Editing a nanobody against an Lrp/AsnC family regulator

The target is an Lrp/AsnC family transcriptional regulator from an unclassified Novosphingobium: MARHKRLEKLGVITGYRTEIALALIRPSIRVMIEMRLARHSTDDFRHLEMLLREDNRVLEAAEISGKMDYYASLCLRDMNELRDFIDNLTGKAPVIEAVNSFVVLHMAKSPIVPPLE

The binder starts as this nanobody: QVQLQESGGGLVMTGGSLRLSCAVSGRDIELFSFAWFRQAPGKEREFVSGMDPLFDKTYSADSVKDRFTISRDKTKNTVYLQMNSLKPEDTAVYYCAATNQFSSNTLKSERDYNYWGQGTQVTVSS

This is the structural model for those sequences.
């Protein structure tokens, strides 16, 4: 039994991940979005979070500080899908009053798991 | 890398019209929002007109509203500024600017834009 199996039993290791070179499979764009909500109730945040969590095109989402309230990272086919994504999201969550989108022109570093040491 | 090159500046009489062009190379113009800025001698650079193709909107400074129109041609990968009813106070160097940001609000600050052309001179005479 290797040391990593002991760490799994202790809950220190919570899983494993395989990294896929998506660009070799199909064309895609990476987009970062920020959203401001008209209201800041718990129910409005939970609804937005559910919509983002359930959409597989959303890679990461988080409440943020500053002038905007929420952030999401997306992987989409093209700009038409981005337009459709935003229209659908704002239609289902009309509490969203402002959206900023940033198309990633170059990915200098991909997300990684924080080092244990 | 995206590069911007303005053209179409020149001398025009008061009340005349001029169309500026901004040729975009290196990237598809659909990936960007665009604006025109201008700088008169001795003054700070100021916002003129902008467009956000994702949110399908254009907007202009009050001083040029109803006289200047920003547009684009995807097939030529070019952004335009149509300037009508020109006045002597429109005399300036005009700059094309781009950003990879799209916003449901307006982007009127120089700091919102990452890429800039070299500028083209517009002179409006009496």

The site on the target combines a helical face (M79, L82, R83, I86 and D87), a strand running from E97 to V103, and the loop residue L105. Every structure and binding outcome described here comes from computational prediction rather than measurement. Residues are numbered sequentially along each chain, without an antibody numbering scheme.

At the start, the binder's CDR3 loop lies along the target strand, pairing backbone to backbone. CDR2 rests against the helix, and CDR1 reaches target M79 and L105.

1. L54Y in CDR2 and F102S in CDR3 send computed binding down from the starting design. Binder L54 originally sits against target L82 and R83, while binder F102 covers target M79, S101 and V103. The variant has no reliable pose. A bulkier residue at the helix or the loss of the aromatic ring in CDR3 could be responsible.

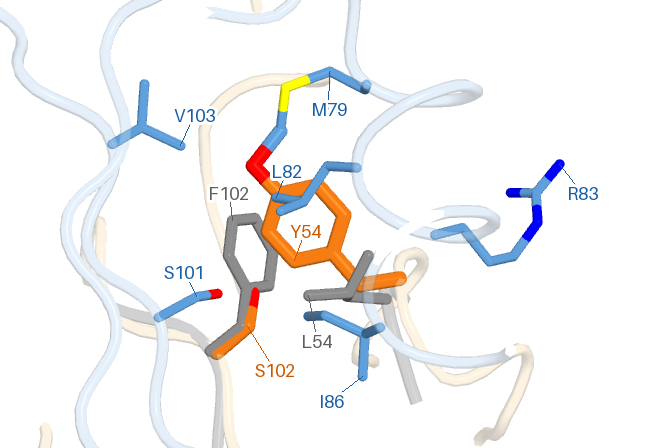
L54Y and F102S near target M79, L82, R83 and V103, with old side chains in gray, new ones in orange and target residues in blue. Throughout, dashed lines are the polar contacts of just the one model drawn; only those that persist from model to model count as bonds in the text.

2. F55R in CDR2, with N100I and K108T in CDR3, is disfavored by the calculation. In the starting design, binder F55 touches target I86 and V99, binder N100 hydrogen-bonds to the backbone of target V103, and binder K108 has no steady partner. Isoleucine cannot make side-chain hydrogen bonds, which may matter, but the model cannot place this variant with confidence.

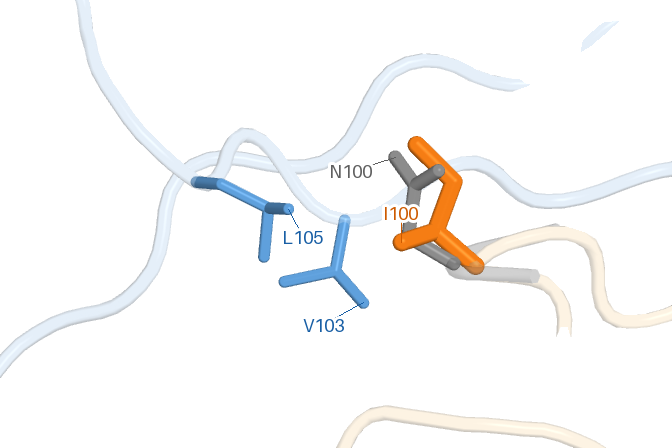
N100I beside target V103 and L105.

3. With Q101M and S104T in CDR3, computed binding goes up sharply. Binder M101 keeps glutamine's contact with target F102 and adds target N100. Binder T104 preserves serine's hydrogen bonds to the backbone of target V99 and now packs against that residue too, plausibly through its extra methyl group. Closer packing along the strand seems to outweigh the loss of CDR1 contacts with target M79 and L105, though neither edit is tested alone. Both enter the running best.

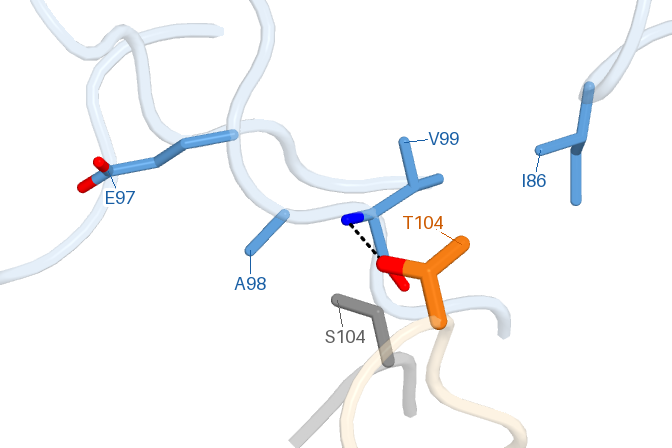
S104T among target I86, E97, A98 and V99.

4. L54V and F55Y in CDR2, plus F102L in CDR3, make the nanobody much less likely to bind, by the model. Binder V54 still meets target L82 and R83, and the backbones of binder P53 and V54 gain hydrogen bonds to that arginine. However, binder Y55 loses target R83, and binder L102 stays with target S101 while losing M79 and V103. The new bonds apparently cannot repay the lost packing.

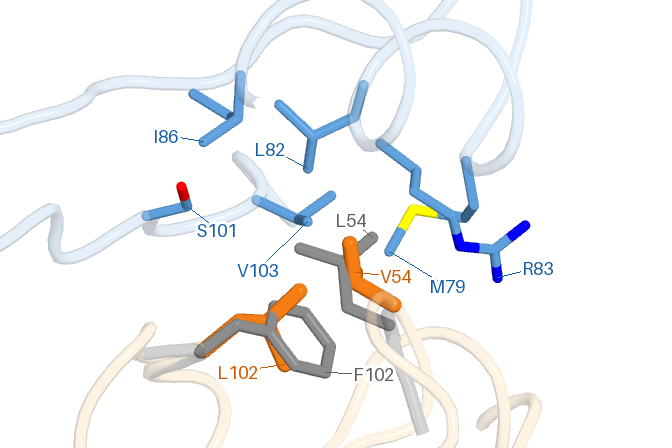
F102L and L54V with target M79, L82, R83 and V103.

5. The calculation disfavors the CDR3 pair M101L and F102I. Leucine meets target N100 and F102, just as methionine does. Isoleucine keeps the backbone bond to target S101 and leans on that residue, but gives up target M79 and V103. Although binder L54 picks up target M79, the missing reach of the phenyl ring is the likelier cost.

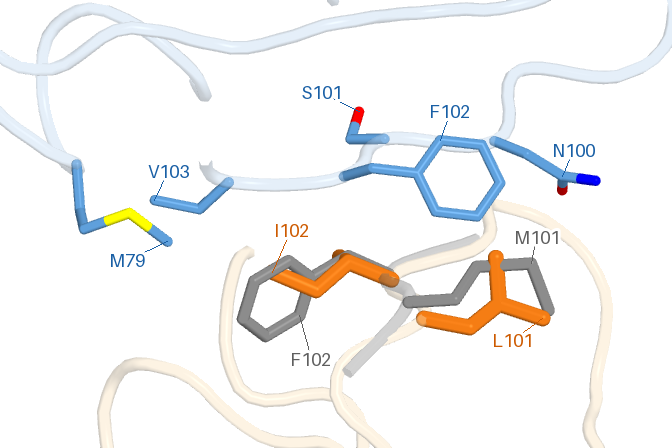
F102I and M101L beside target M79 and the strand from N100 to V103.

6. F102L and S103R, both in CDR3, bring computed binding far down. In the running best, binder F102 bridges target M79 and V103, and binder S103 hydrogen-bonds to target N100. No dependable pose emerges for the variant. Leucine may shorten that bridge, while arginine may be too long to replace serine.

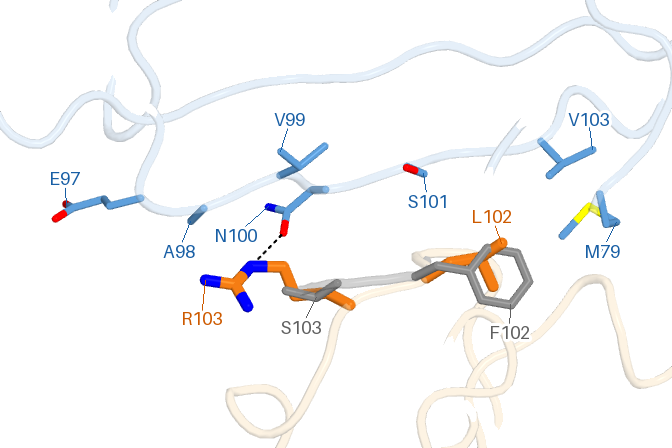
F102L and S103R near target M79, N100, S101 and V103.

7. F55Y in CDR2 with T104A in CDR3 is strongly disfavored by the calculation. Where binder F55 rests on target R83 and I86, tyrosine only grazes them and target V99. Alanine loses threonine's hydrogen bonds and packing at target V99. Binder R27 and F32 regain target L105, and binder N100 pairs with the backbone of target V103, but these gains appear too small to compensate.

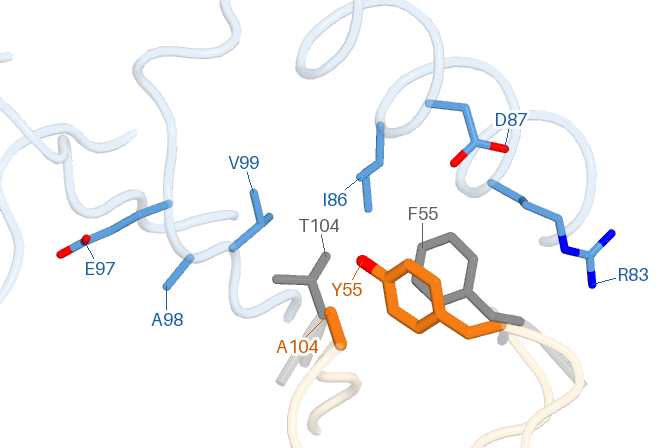
F55Y and T104A with target R83, I86 and V99.

8. After S103G and N105R in CDR3, the model finds binding much less likely. Binder S103 had a hydrogen bond to target N100, whereas binder N105 only brushed target E97 and A98. Glycine removes the hydroxyl and may loosen the loop, and arginine adds bulk. Without a trustworthy pose, either explanation is tentative.

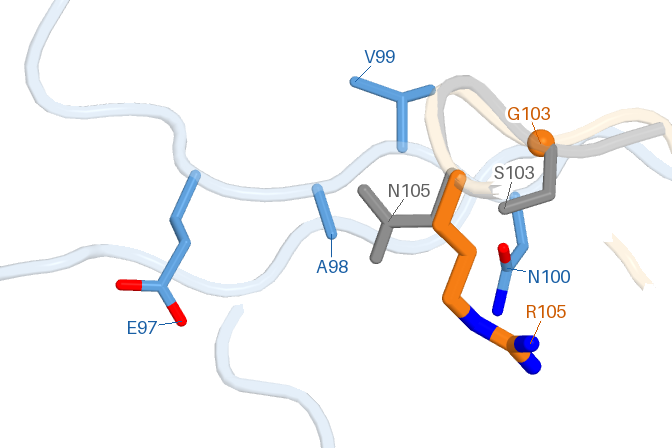
S103G and N105R along target E97 to N100.

9. F55R in CDR2 joins N105T and R111S in CDR3, and computed binding goes up. Binder R55 keeps the contact with target R83 and trades I86 for a salt bridge to target D87. Binder T105 settles against target A98, which asparagine hardly reached, and binder L54 gains target M79. Binder position 111 has no steady contact before or after. Charge pairing and added packing may both help, and F55R's different fate in variant 2 may reflect the other residues present there. All three edits carry forward.

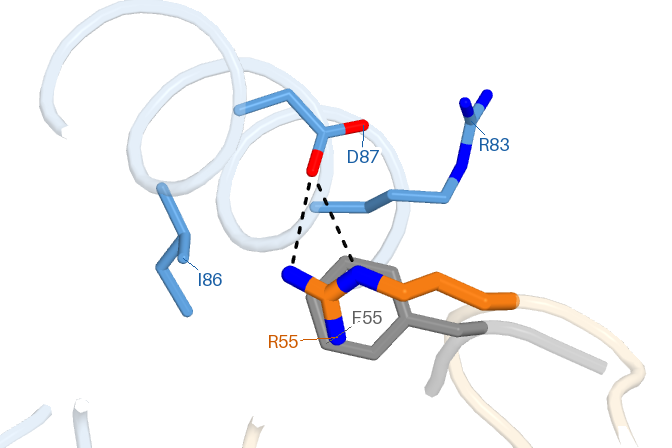
F55R beside target R83, I86 and D87.

10. For M101V and F102N in CDR3, computed binding drops steeply. Valine gives up methionine's packing on target N100 and F102, only skimming the strand. Asparagine loses target M79 and V103 and the backbone bond to target S101. In CDR2, L54 also leaves target M79 and R55 leaves target R83, suggesting that the large CDR3 side chains help seat the neighboring loop.

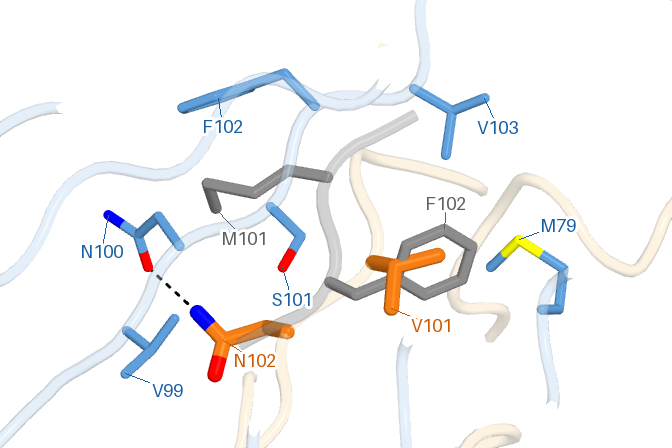
F102N and M101V near target M79 and the strand from V99 to V103.

11. The calculation favors T99V and T106K in CDR3, and both join the running best. Neither position holds a steady contact with the target before or after, so the contacts do not explain the gain. An effect on loop shape is one possibility.

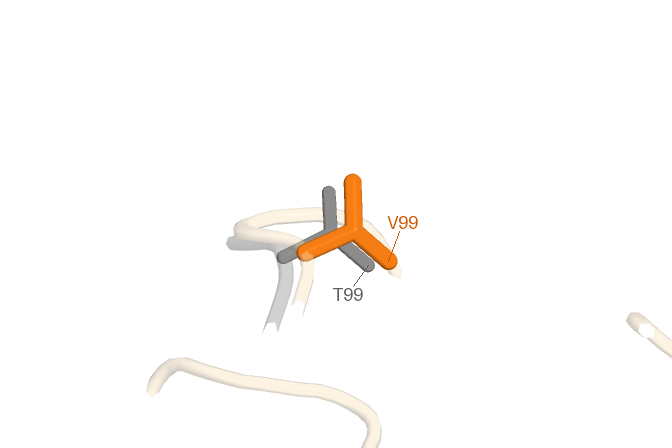
T99V, with no target residue close enough to be drawn.

12. L54R in CDR2 and S103Y in CDR3 leave the design far less likely to bind, by the model. Binder L54 had been resting on the nonpolar target residues M79 and L82, and binder S103 bonding to target N100. The new pose is uncertain, but a charge on that greasy patch and a large ring in serine's place are both plausible penalties.

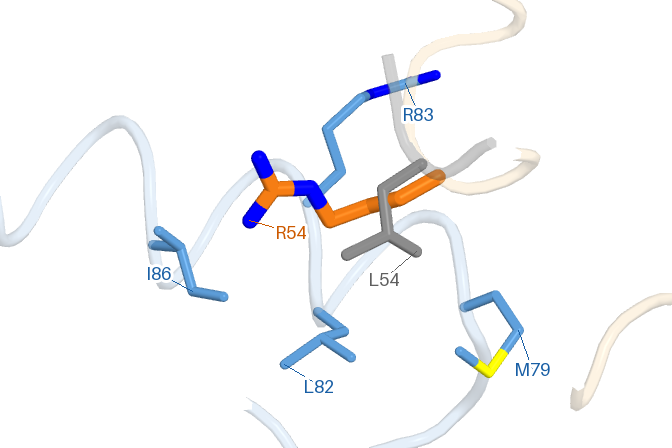
L54R with target M79, L82, R83 and I86.

13. Computed binding falls with D28P in CDR1 and M101R in CDR3. Binder position 28 has no stable target contact in either form, and R101 touches target N100 and F102 as methionine does. The contacts leave this result unexplained, though proline could constrain CDR1 or the added charge could be unwelcome.

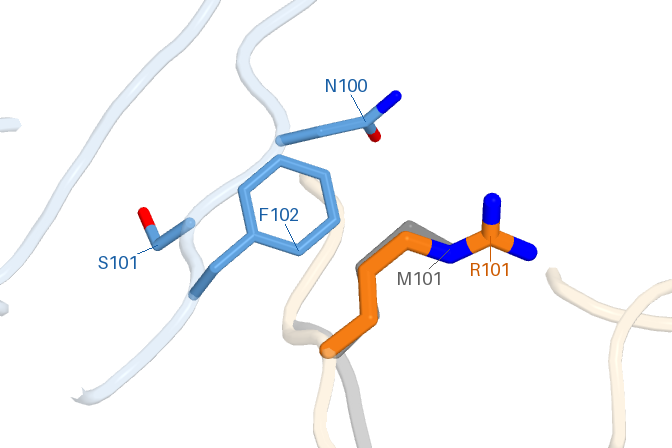
M101R beside target N100, S101 and F102.

14. L54G in CDR2, combined with S103R and T104S in CDR3, is heavily disfavored by the calculation. The edits remove the leucine lying on target M79 and L82, the serine bonded to target N100, and the methyl group of the threonine against target V99. The model settles on no clear pose, perhaps because several anchors change at once.

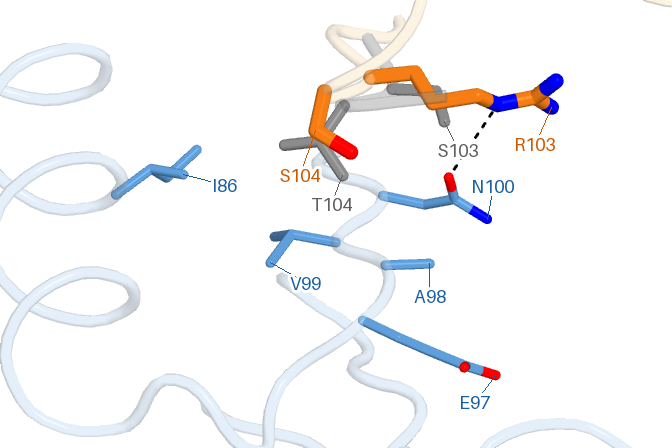
T104S and S103R near target I86, V99 and N100.

15. R55Y in CDR2, with M101Q and F102I in CDR3, lowers computed binding greatly. Tyrosine contacts target R83 and D87, but replaces the salt bridge to D87 with a hydrogen bond. Glutamine retains methionine's partners. Isoleucine keeps the backbone bond to target S101 while losing the packing on target M79, S101 and V103. A hydrogen bond gained between binder N100 and the backbone of target V103 seems insufficient to offset the losses.

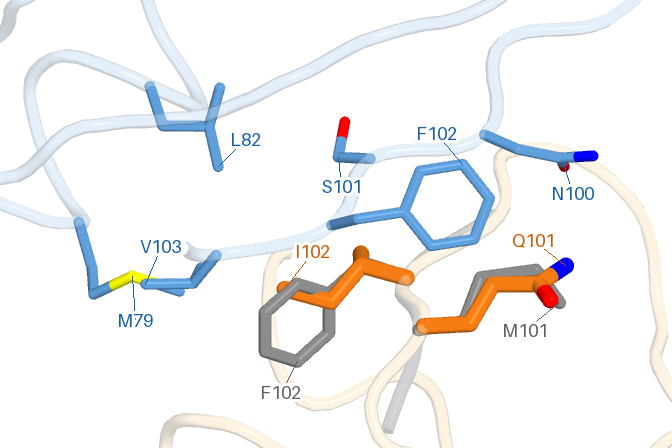
F102I and M101Q with target M79, L82 and the strand from N100 to V103.

16. With L31Y in CDR1 and F102I and S103G in CDR3, binding is less likely, by the model. Binder Y31 adds target M79 to leucine's contacts with target V103 and L105. Binder E30 also reaches target M79, while binder L54 leaves it. Isoleucine keeps only the backbone bond to target S101, and glycine loses the hydrogen bond to target N100. Extra CDR1 contact appears a poor substitute for what CDR3 gives up.

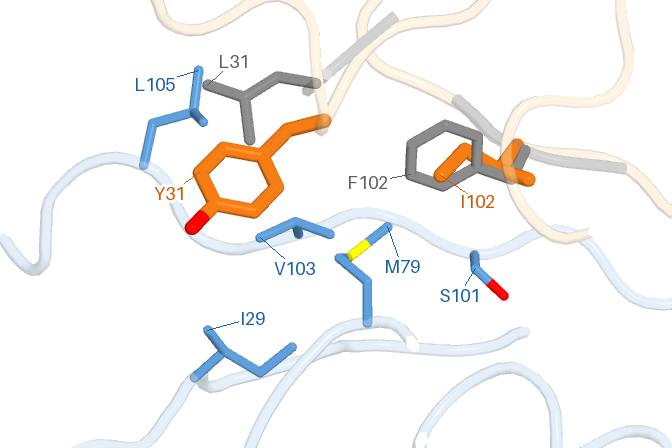
F102I and L31Y near target M79, S101, V103 and L105.

The overall best is variant 11, which carries F55R, T99V, Q101M, S104T, N105T, T106K and R111S. Its computed binding is far above that of the starting design, and its interface is predicted with confidence.

Its sequence is: QVQLQESGGGLVMTGGSLRLSCAVSGRDIELFSFAWFRQAPGKEREFVSGMDPLRDKTYSADSVKDRFTISRDKTKNTVYLQMNSLKPEDTAVYYCAAVNMFSTTKLKSESDYNYWGQGTQVTVSS

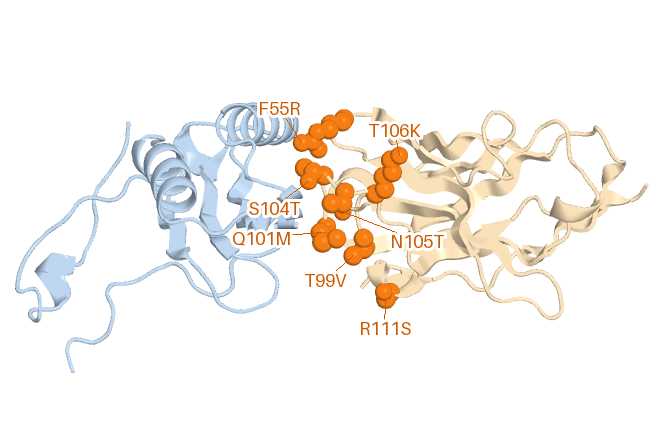
The whole final complex, with the target in pale blue, the binder in pale orange and side chains that differ from the start as orange spheres.

Against this target, the predictions favor a CDR3 that pairs with the backbone at target V99 and S101 and packs closely along the strand. That means methionine at binder 101 against target N100 and F102, phenylalanine at binder 102 spanning target M79 and V103, and a small hydrogen-bonding serine at binder 103. Threonines at binder 104 and 105 add packing on target V99 and A98.

Around that core, the model favors leucine at binder 54 on target M79 and L82, and arginine at binder 55 opposite target D87. Binder L31 covers target V103 and L105.

The predictions argue against replacing binder F102 with smaller side chains, putting glycine or bulky residues at binder 103, shrinking binder T104, swapping out binder L54 or placing tyrosine at binder 55. Every variant combines edits, so these preferences are inferred from patterns across the variants and none is isolated.